The site on this MaoC-like domain-containing protein poses a mixed chemical problem. Aromatic rings, prolines and leucines lie among charged side chains and exposed backbone groups, so a binder must cover nonpolar surface while supplying partners for the polar atoms it buries. All structures and binding effects described here come from a prediction model, not from laboratory measurement.

Target sequence: MGRLLIEGIPFHVDTMGGYVGKPIGESDWMPVDQDRIDLFSEATEDRNPLHVDPAWAAANGPFGSTIAHGFLTLSLLSHLSRSGELQPDGVDYGINLGFERIRFLAPVAVGDRIKLRVTLAEIKPRGAGKWQYKLRCTVITEKTGKTALSAIWLVLFVSAARAGEDGRPFG

Starting minibinder, 64 residues: MKEYEDMYASIAKFGPKGIRALYDVISEGMEADDDFDSDDATAAAKARGMTDFEVEVFFKYILQ

Here is the predicted structure of the unmutated complex.
């Protein structure tokens, strides 16, 4: 749970180069219950009974229960990355730039728990207090240990204080 | 809804276990091979006796 620290290498934007190619952290386990799935169904208008009809899913579906939407699992990356404290020190925030790849690999059954694991694949300095991170993400389920989702997530980390490093300080 | 009822009825002959077995083959293929794509998934479905329409229903309603 939390950052996977390497001795002698601070978890700081100036030293994260030492973490490239390495696992950098993981979240706590998070339950995915029917109430959450139902809220996501309403927000997205995806009312497939595979997600929202427990009696039908148990009797007729291939998974023995309802399952989370794949997109719900994806949408939880933002929360899981924050709860795992995966933002390096020395930056103020991260901007979600998008994904190079997303794979939906296994179901998340209702009542199961999920955890995010992250490897830092690449850092691309952008100048002016900006660094583009490439994060190799996996979401695993507790009940089976299977990978529900894998993704390559692009996040731009920003330090407002360093926006003027090549000139005036950003205010 | 009638749409979901009609679509799930169209593949009901494969049963929950048959649909799960196909899902598992596709899941395992995708995890083992970064190049596993929809053509591979279609081939797996057709090997289990699905028509083109049934494959479409599987992709649209089961792979969620």
């Amino acid at each position: 749970m939390g950052r996977l620290l390497i001795e002698g290498i601070p978890f700081h934007v100036d030293t994260m180069g030492g973490y490239v190619g390495k696992p950098i952290g993981e979240s706590d386990w998070m339950p995915v219950d029917q109430d959450r799935i139902d809220l996501f169904s309403e927000a997205t208008e995806d009312r497939n009974p595979l997600h929202v009809d427990p009696a039908w899913a148990a009797a007729n579906g291939p998974f023995g229960s309802t399952i989370a939407h794949g997109f719900l699992t994806l949408s939880l990356l933002s929360h899981l990355s924050r709860s795992g404290e995966l933002q390096p020190d020395g930056v103020d925030y991260g901007i979600n730039l998008g994904f190079e790849r997303i794979r939906f690999l296994a179901p998340v059954a209702v009542g199961d728990r999920i955890k995010l694991r992250v490897t830092l694949a690449e850092i691309k300095p952008r100048g002016a207090g900006k660094w583009q991170y490439k994060l190799r993400c996996t979401v695993i389920t507790e009940k089976t240990g299977k990978t529900a989702l894998s993704a390559i997530w692009l996040v731009l980390f920003v330090s407002a204080a360093r926006a003027g490093e090549d000139g005036r300080p950003f205010g | 809804m009638k749409e979901y009822e009609d679509m799930y009825a169209s593949i009901a002959k494969f049963g929950p276990k048959g649909i799960r077995a196909l899902y598992d083959v596709i899941s395992e293929g995708m995890e083992a091979d970064d190049d596993f794509d929809s053509d591979d998934a279609t081939a797996a479905a057709k090997a289990r006796g699905m028509t083109d329409f049934e494959v479409e229903v599987f992709f649209k309603y089961i792979l969620q």

All mutations are in the binder. Each mutant is built on and compared with the template, the best design so far.

The first mutant changes glutamate 31 to aspartate, aspartate 34 to glutamate, threonine 51 to asparagine and tyrosine 61 to aspartate, and its predicted affinity is higher. In helix 2, Asp31 settles against target Leu105, which the glutamate only grazed. Loop residue 34 trades its contacts with target Arg101 for a backbone hydrogen bond to target Arg103. Residue 61 keeps its backbone bond to target Asn48, and residue 51 has no lasting contact. Closer packing may explain the gain, and the whole set becomes the template.

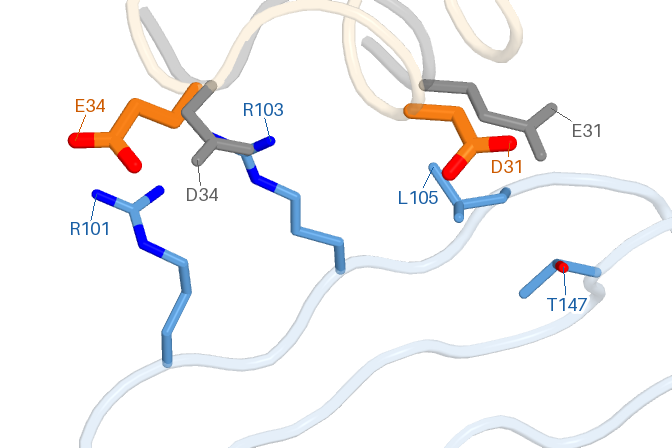
Aspartate 34 to glutamate and glutamate 31 to aspartate near target Arg101, Arg103 and Leu105, with old side chains gray, new ones orange and target residues blue. Each close-up shows one of several predicted models, with close polar atoms joined by dashes; a bond that most other predictions lack is treated as absent in the text.

Changing arginine 20 to methionine, glutamate 34 to tryptophan, isoleucine 62 to leucine and glutamine 64 to tyrosine is predicted to be very harmful. In the template, Arg20 rests on target Pro62 and Phe63, while Glu34 and Gln64 make backbone hydrogen bonds. The mutant cannot be placed reliably, so the cause remains unresolved.

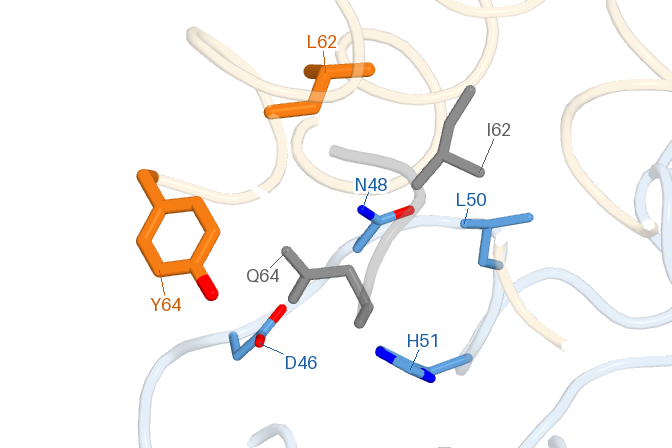
Glutamine 64 to tyrosine and isoleucine 62 to leucine, overlaid on the template's pose near target Leu50 and His51.

With serine 10 to leucine and glutamate 56 to alanine, the modelled interaction gets stronger. Neither position contacts the target steadily, although binder Met7 now reaches target Asn48. Leucine and alanine both favor helices, so helices 1 and 4 may be steadier. Both mutations are kept.

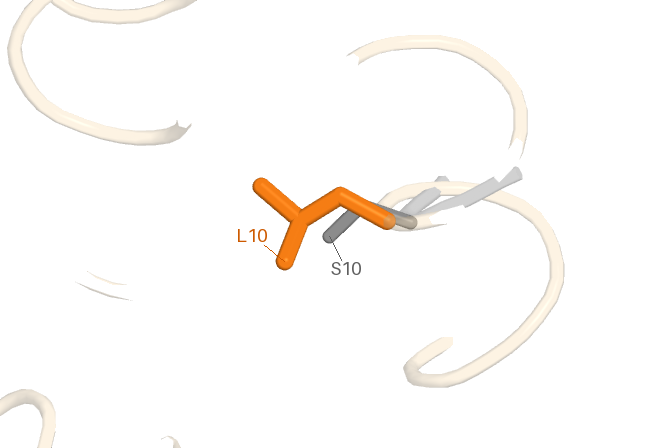
Serine 10 to leucine, with no target residue close enough to draw.

A mutant carrying tyrosine 8 to arginine, proline 16 to serine, tyrosine 23 to alanine and isoleucine 62 to valine is less likely to bind, by the model. Residue 8 loses target Pro49. Ala23 still touches target Phe63 but gives up Pro107 and the hydrogen bond to the Leu105 backbone, and binder Ser27 loses its bonds to that same loop. These losses plausibly outweigh Val62's firmer contact with target Phe63, and the template stands.

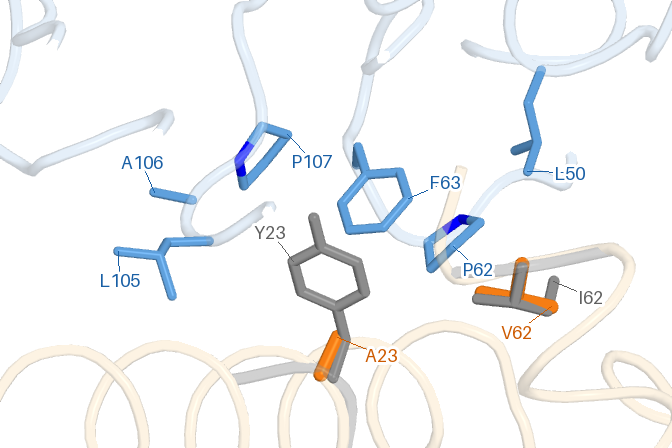
Tyrosine 23 to alanine and isoleucine 62 to valine, with target Leu50, Phe63, Leu105 and Pro107.

Predicted affinity is much lower after tyrosine 23 to methionine and phenylalanine 36 to tyrosine. Methionine retains target Phe63 but, with no ring or hydroxyl, loses Pro107 and the Leu105 hydrogen bond. Binder Ser27 also releases target Ala106. Tyr36 preserves its backbone bond to target Arg103, so the visible damage centers on position 23, though both mutations may contribute.

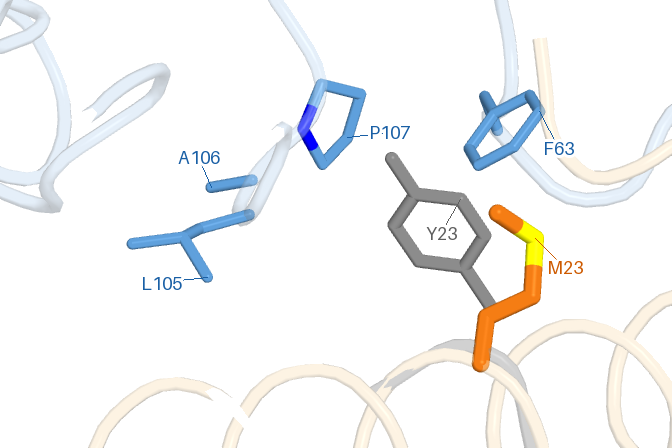
Tyrosine 23 to methionine beside target Phe63, Leu105, Ala106 and Pro107.

The pairing of tyrosine 8 to phenylalanine with glutamate 34 to aspartate is predicted to be harmless, and the template is unchanged. Phe8 covers target Pro49 and Trp56 as tyrosine does, suggesting that the hydroxyl is dispensable. Asp34 adds a salt bridge to target Arg101 without net benefit.

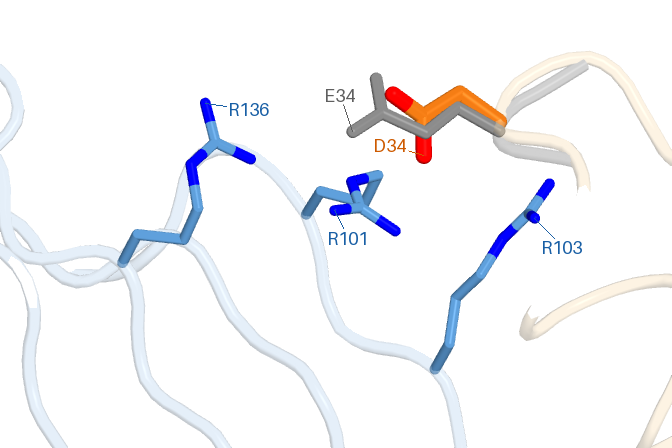
Glutamate 34 to aspartate near target Arg101, Arg103 and Arg136.

Mutating methionine 50 to leucine and aspartate 61 to phenylalanine makes the modelled interaction weaker. Residue 50 has no stable target contact, and Phe61 keeps the backbone bond to target Asn48. The losses occur elsewhere, at binder Met7 and Ser27, hinting at a shifted fold or pose. Neither mutation is kept.

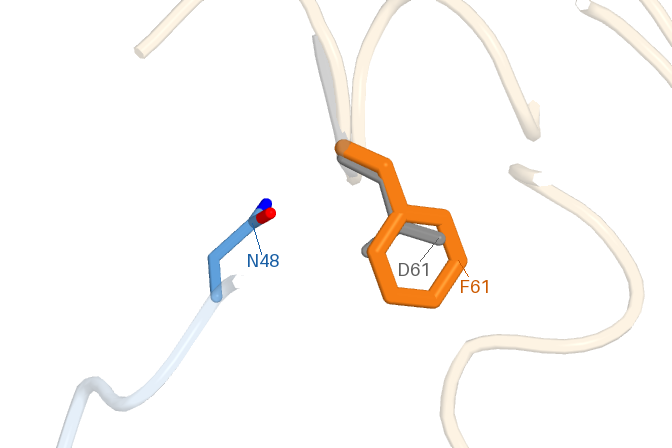
Aspartate 61 to phenylalanine next to target Asn48.

The combination of tyrosine 4 to leucine, isoleucine 11 to glutamate, glutamate 28 to threonine and phenylalanine 36 to histidine is far less likely to bind, by the model. No dependable pose emerges. In the template, Tyr4 lies along target Arg47, Asn48 and Pro49, Ile11 meets target Trp56, and Glu28 pairs with target Lys146. Disturbing packing and charge pairing together may be too costly.

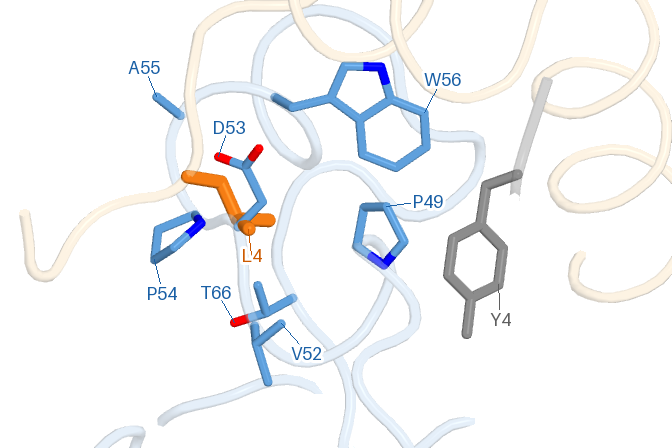
Tyrosine 4 to leucine, overlaid on the template's pose near target Pro49 and Trp56.

For arginine 20 to phenylalanine, tyrosine 23 to histidine, aspartate 31 to isoleucine and glutamine 64 to lysine, predicted affinity is lower. Residues 20 and 31 keep their packing, and salt bridges form from Lys64 to target Asp46 and from binder Asp24 to target Lys146. However, the shorter His23 misses target Pro107 and Leu105, and Ser27 loses target Ala106. The new charge pairs apparently fail to compensate, and the template remains.

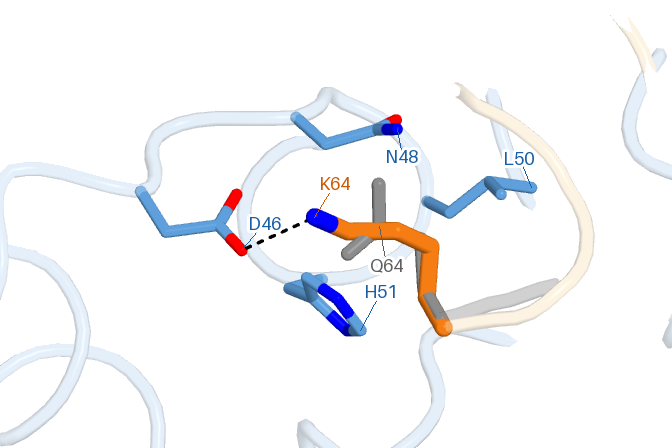
Glutamine 64 to lysine among target Asp46, Asn48, Leu50 and His51.

Together, isoleucine 11 to leucine and phenylalanine 36 to glycine make the modelled interaction much weaker. Leu11 keeps target Trp56 and adds Pro62. Gly36, however, loses its backbone bond to target Arg103, and binder Tyr23 and Ser27 lose their hydrogen bonds. Flexible glycine may loosen the loop and the preceding helix. The mutant is discarded.

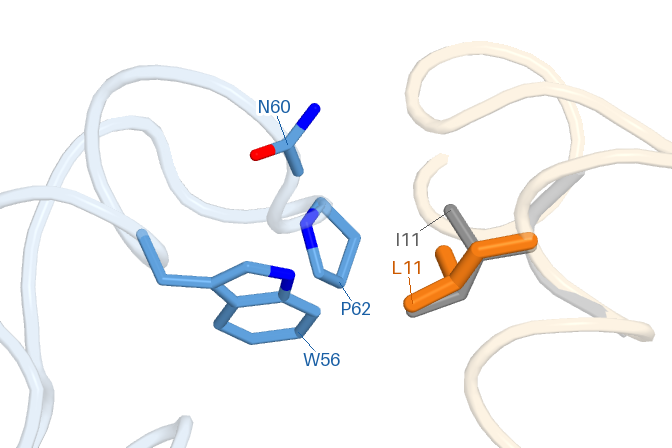
Isoleucine 11 to leucine beside target Trp56, Asn60 and Pro62.

The set of methionine 1 to serine, aspartate 6 to proline, glutamate 28 to aspartate and glutamate 54 to aspartate is predicted to be helpful. Only residue 28 contacts the target consistently, and it keeps its salt bridge to Lys146. Binder Met7 loses target Asn48, so the contacts do not explain the gain. This mutant becomes the template.

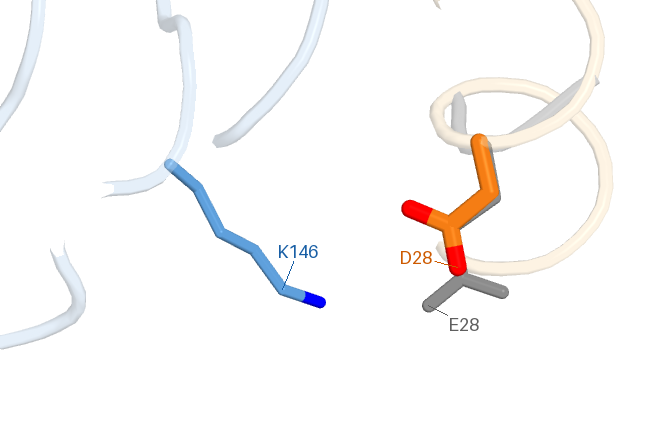
Glutamate 28 to aspartate opposite target Lys146.

With tyrosine 8 to asparagine, serine 27 to leucine, phenylalanine 36 to glutamine and isoleucine 62 to valine, binding is far less likely, by the model. Asn8 only brushes target Trp56, and Leu27 touches target Leu105 and Ala106 but lacks a hydroxyl to bond to them. Binder residues 30 and 36 release target Arg103, and Tyr23 loses its hydrogen bond. The polar anchoring seems to unravel, and nothing is carried forward.

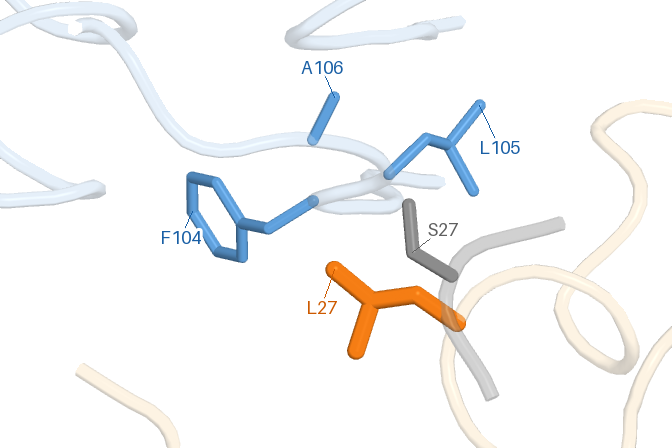
Serine 27 to leucine against target Phe104, Leu105 and Ala106.

Changing methionine 7 to glutamate, tyrosine 8 to leucine, tyrosine 23 to valine and aspartate 28 to asparagine gives a much lower predicted affinity. The model finds no trustworthy placement. Glutamate probably suits the nonpolar patch of target Pro49, Leu50 and Trp56 poorly, while valine removes the Tyr23 hydroxyl and asparagine the charge facing target Lys146. The template is retained.

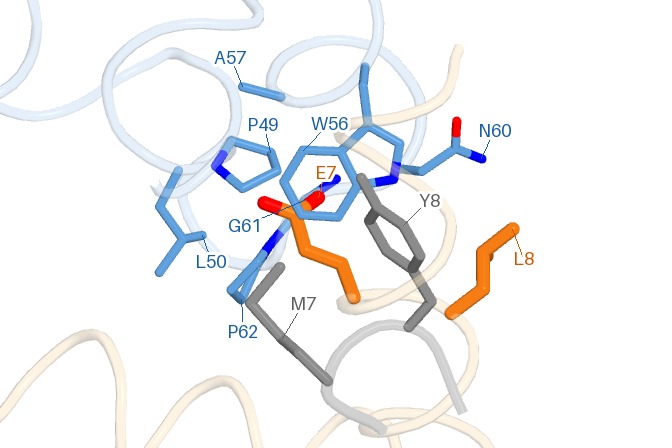
Methionine 7 to glutamate and tyrosine 8 to leucine, overlaid on the template's pose near target Pro49, Leu50 and Trp56.

After valine 25 to glutamate and alanine 44 to threonine, the modelled interaction is essentially unchanged. Neither position engages the target, and a new contact between binder Pro16 and target Asn60 brings no evident advantage. Neither is adopted.

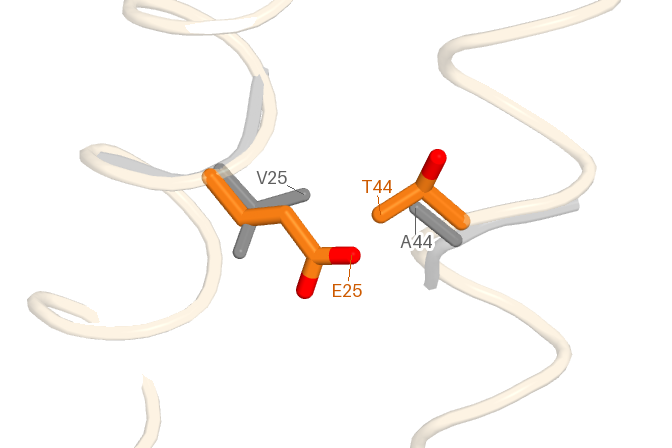
Valine 25 to glutamate and alanine 44 to threonine, with no target residue in range.

Combining tyrosine 8 to lysine with isoleucine 11 to leucine is predicted to be harmless, leaving the template in place. Lys8 loses target Pro49 but keeps Trp56, and Leu11 again adds target Pro62, perhaps offsetting that loss. Because leucine is tolerated here, glycine 36 is the likelier cause of the earlier drop.

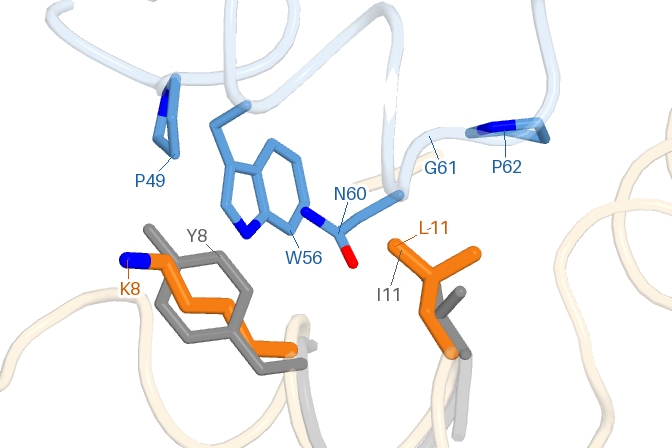
Isoleucine 11 to leucine and tyrosine 8 to lysine around target Pro49, Trp56 and Pro62.

The mutations tyrosine 23 to aspartate, serine 27 to alanine, glutamate 34 to lysine and aspartate 61 to histidine are predicted to be harmful. Both hydroxyls that bond to the backbone of target Leu105 and Ala106 disappear. Lys34 loses target Arg101, possibly through charge repulsion. His61 keeps its backbone bond, but binder Gln64 releases target Gly70. The mutant is set aside.

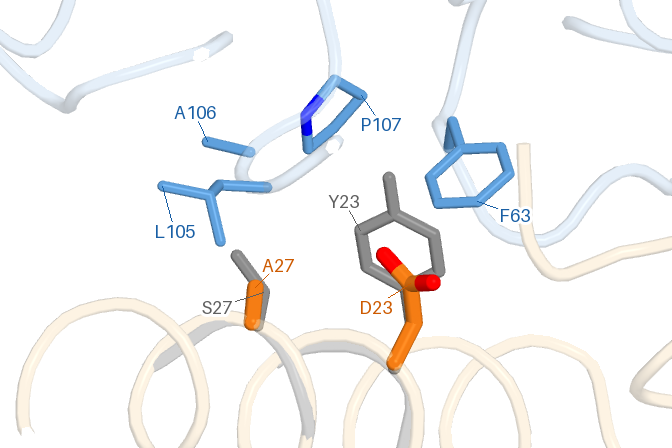
Tyrosine 23 to aspartate and serine 27 to alanine facing target Phe63, Leu105, Ala106 and Pro107.

The best design is therefore the template that introduced Ser1, Pro6, Asp28 and Asp54. It also carries Leu10, Asp31, Glu34, Asn51, Ala56 and Asp61. Its predicted affinity is much higher than that of the starting design, and its interface is modelled with confidence.

Final sequence: SKEYEPMYALIAKFGPKGIRALYDVISDGMDADEDFDSDDATAAAKARGMNDFDVAVFFKDILQ

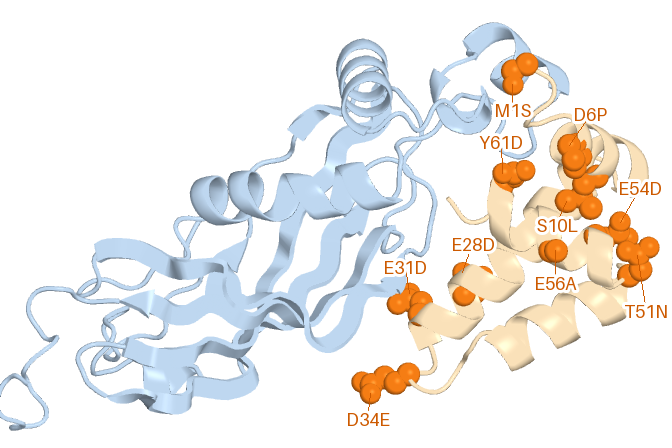
The final complex, with the target pale blue, the binder pale orange and side chains that differ from the start as orange spheres.

The predictions favor a binder with Tyr23 and Ser27 in helix 2, offering a ring to target Phe63 and Pro107 and hydroxyls to the backbone of target Leu105 and Ala106. They also favor Phe36, in a loop whose backbone bonds to target Arg101 and Arg103. Every mutant altering position 23, 27 or 36 is predicted to bind less well, although always with other mutations present.

The favored design covers the target patch around Pro49 and Trp56 with Tyr4, Met7, Tyr8 and Ile11, where phenylalanine or lysine at 8 and leucine at 11 appear tolerable. Binder Ile19 and Arg20 cover target Pro62, and Met30 and Asp31 meet target Leu105. Acidic side chains suit position 28, opposite target Lys146, and position 34, near target Arg101. Binder residues 61 and 64 contribute through backbone hydrogen bonds. The predictions argue against removing the helix 2 hydroxyls, replacing Phe36, adding acidic residues against the nonpolar patch, or trading backbone hydrogen bonds for extra salt bridges.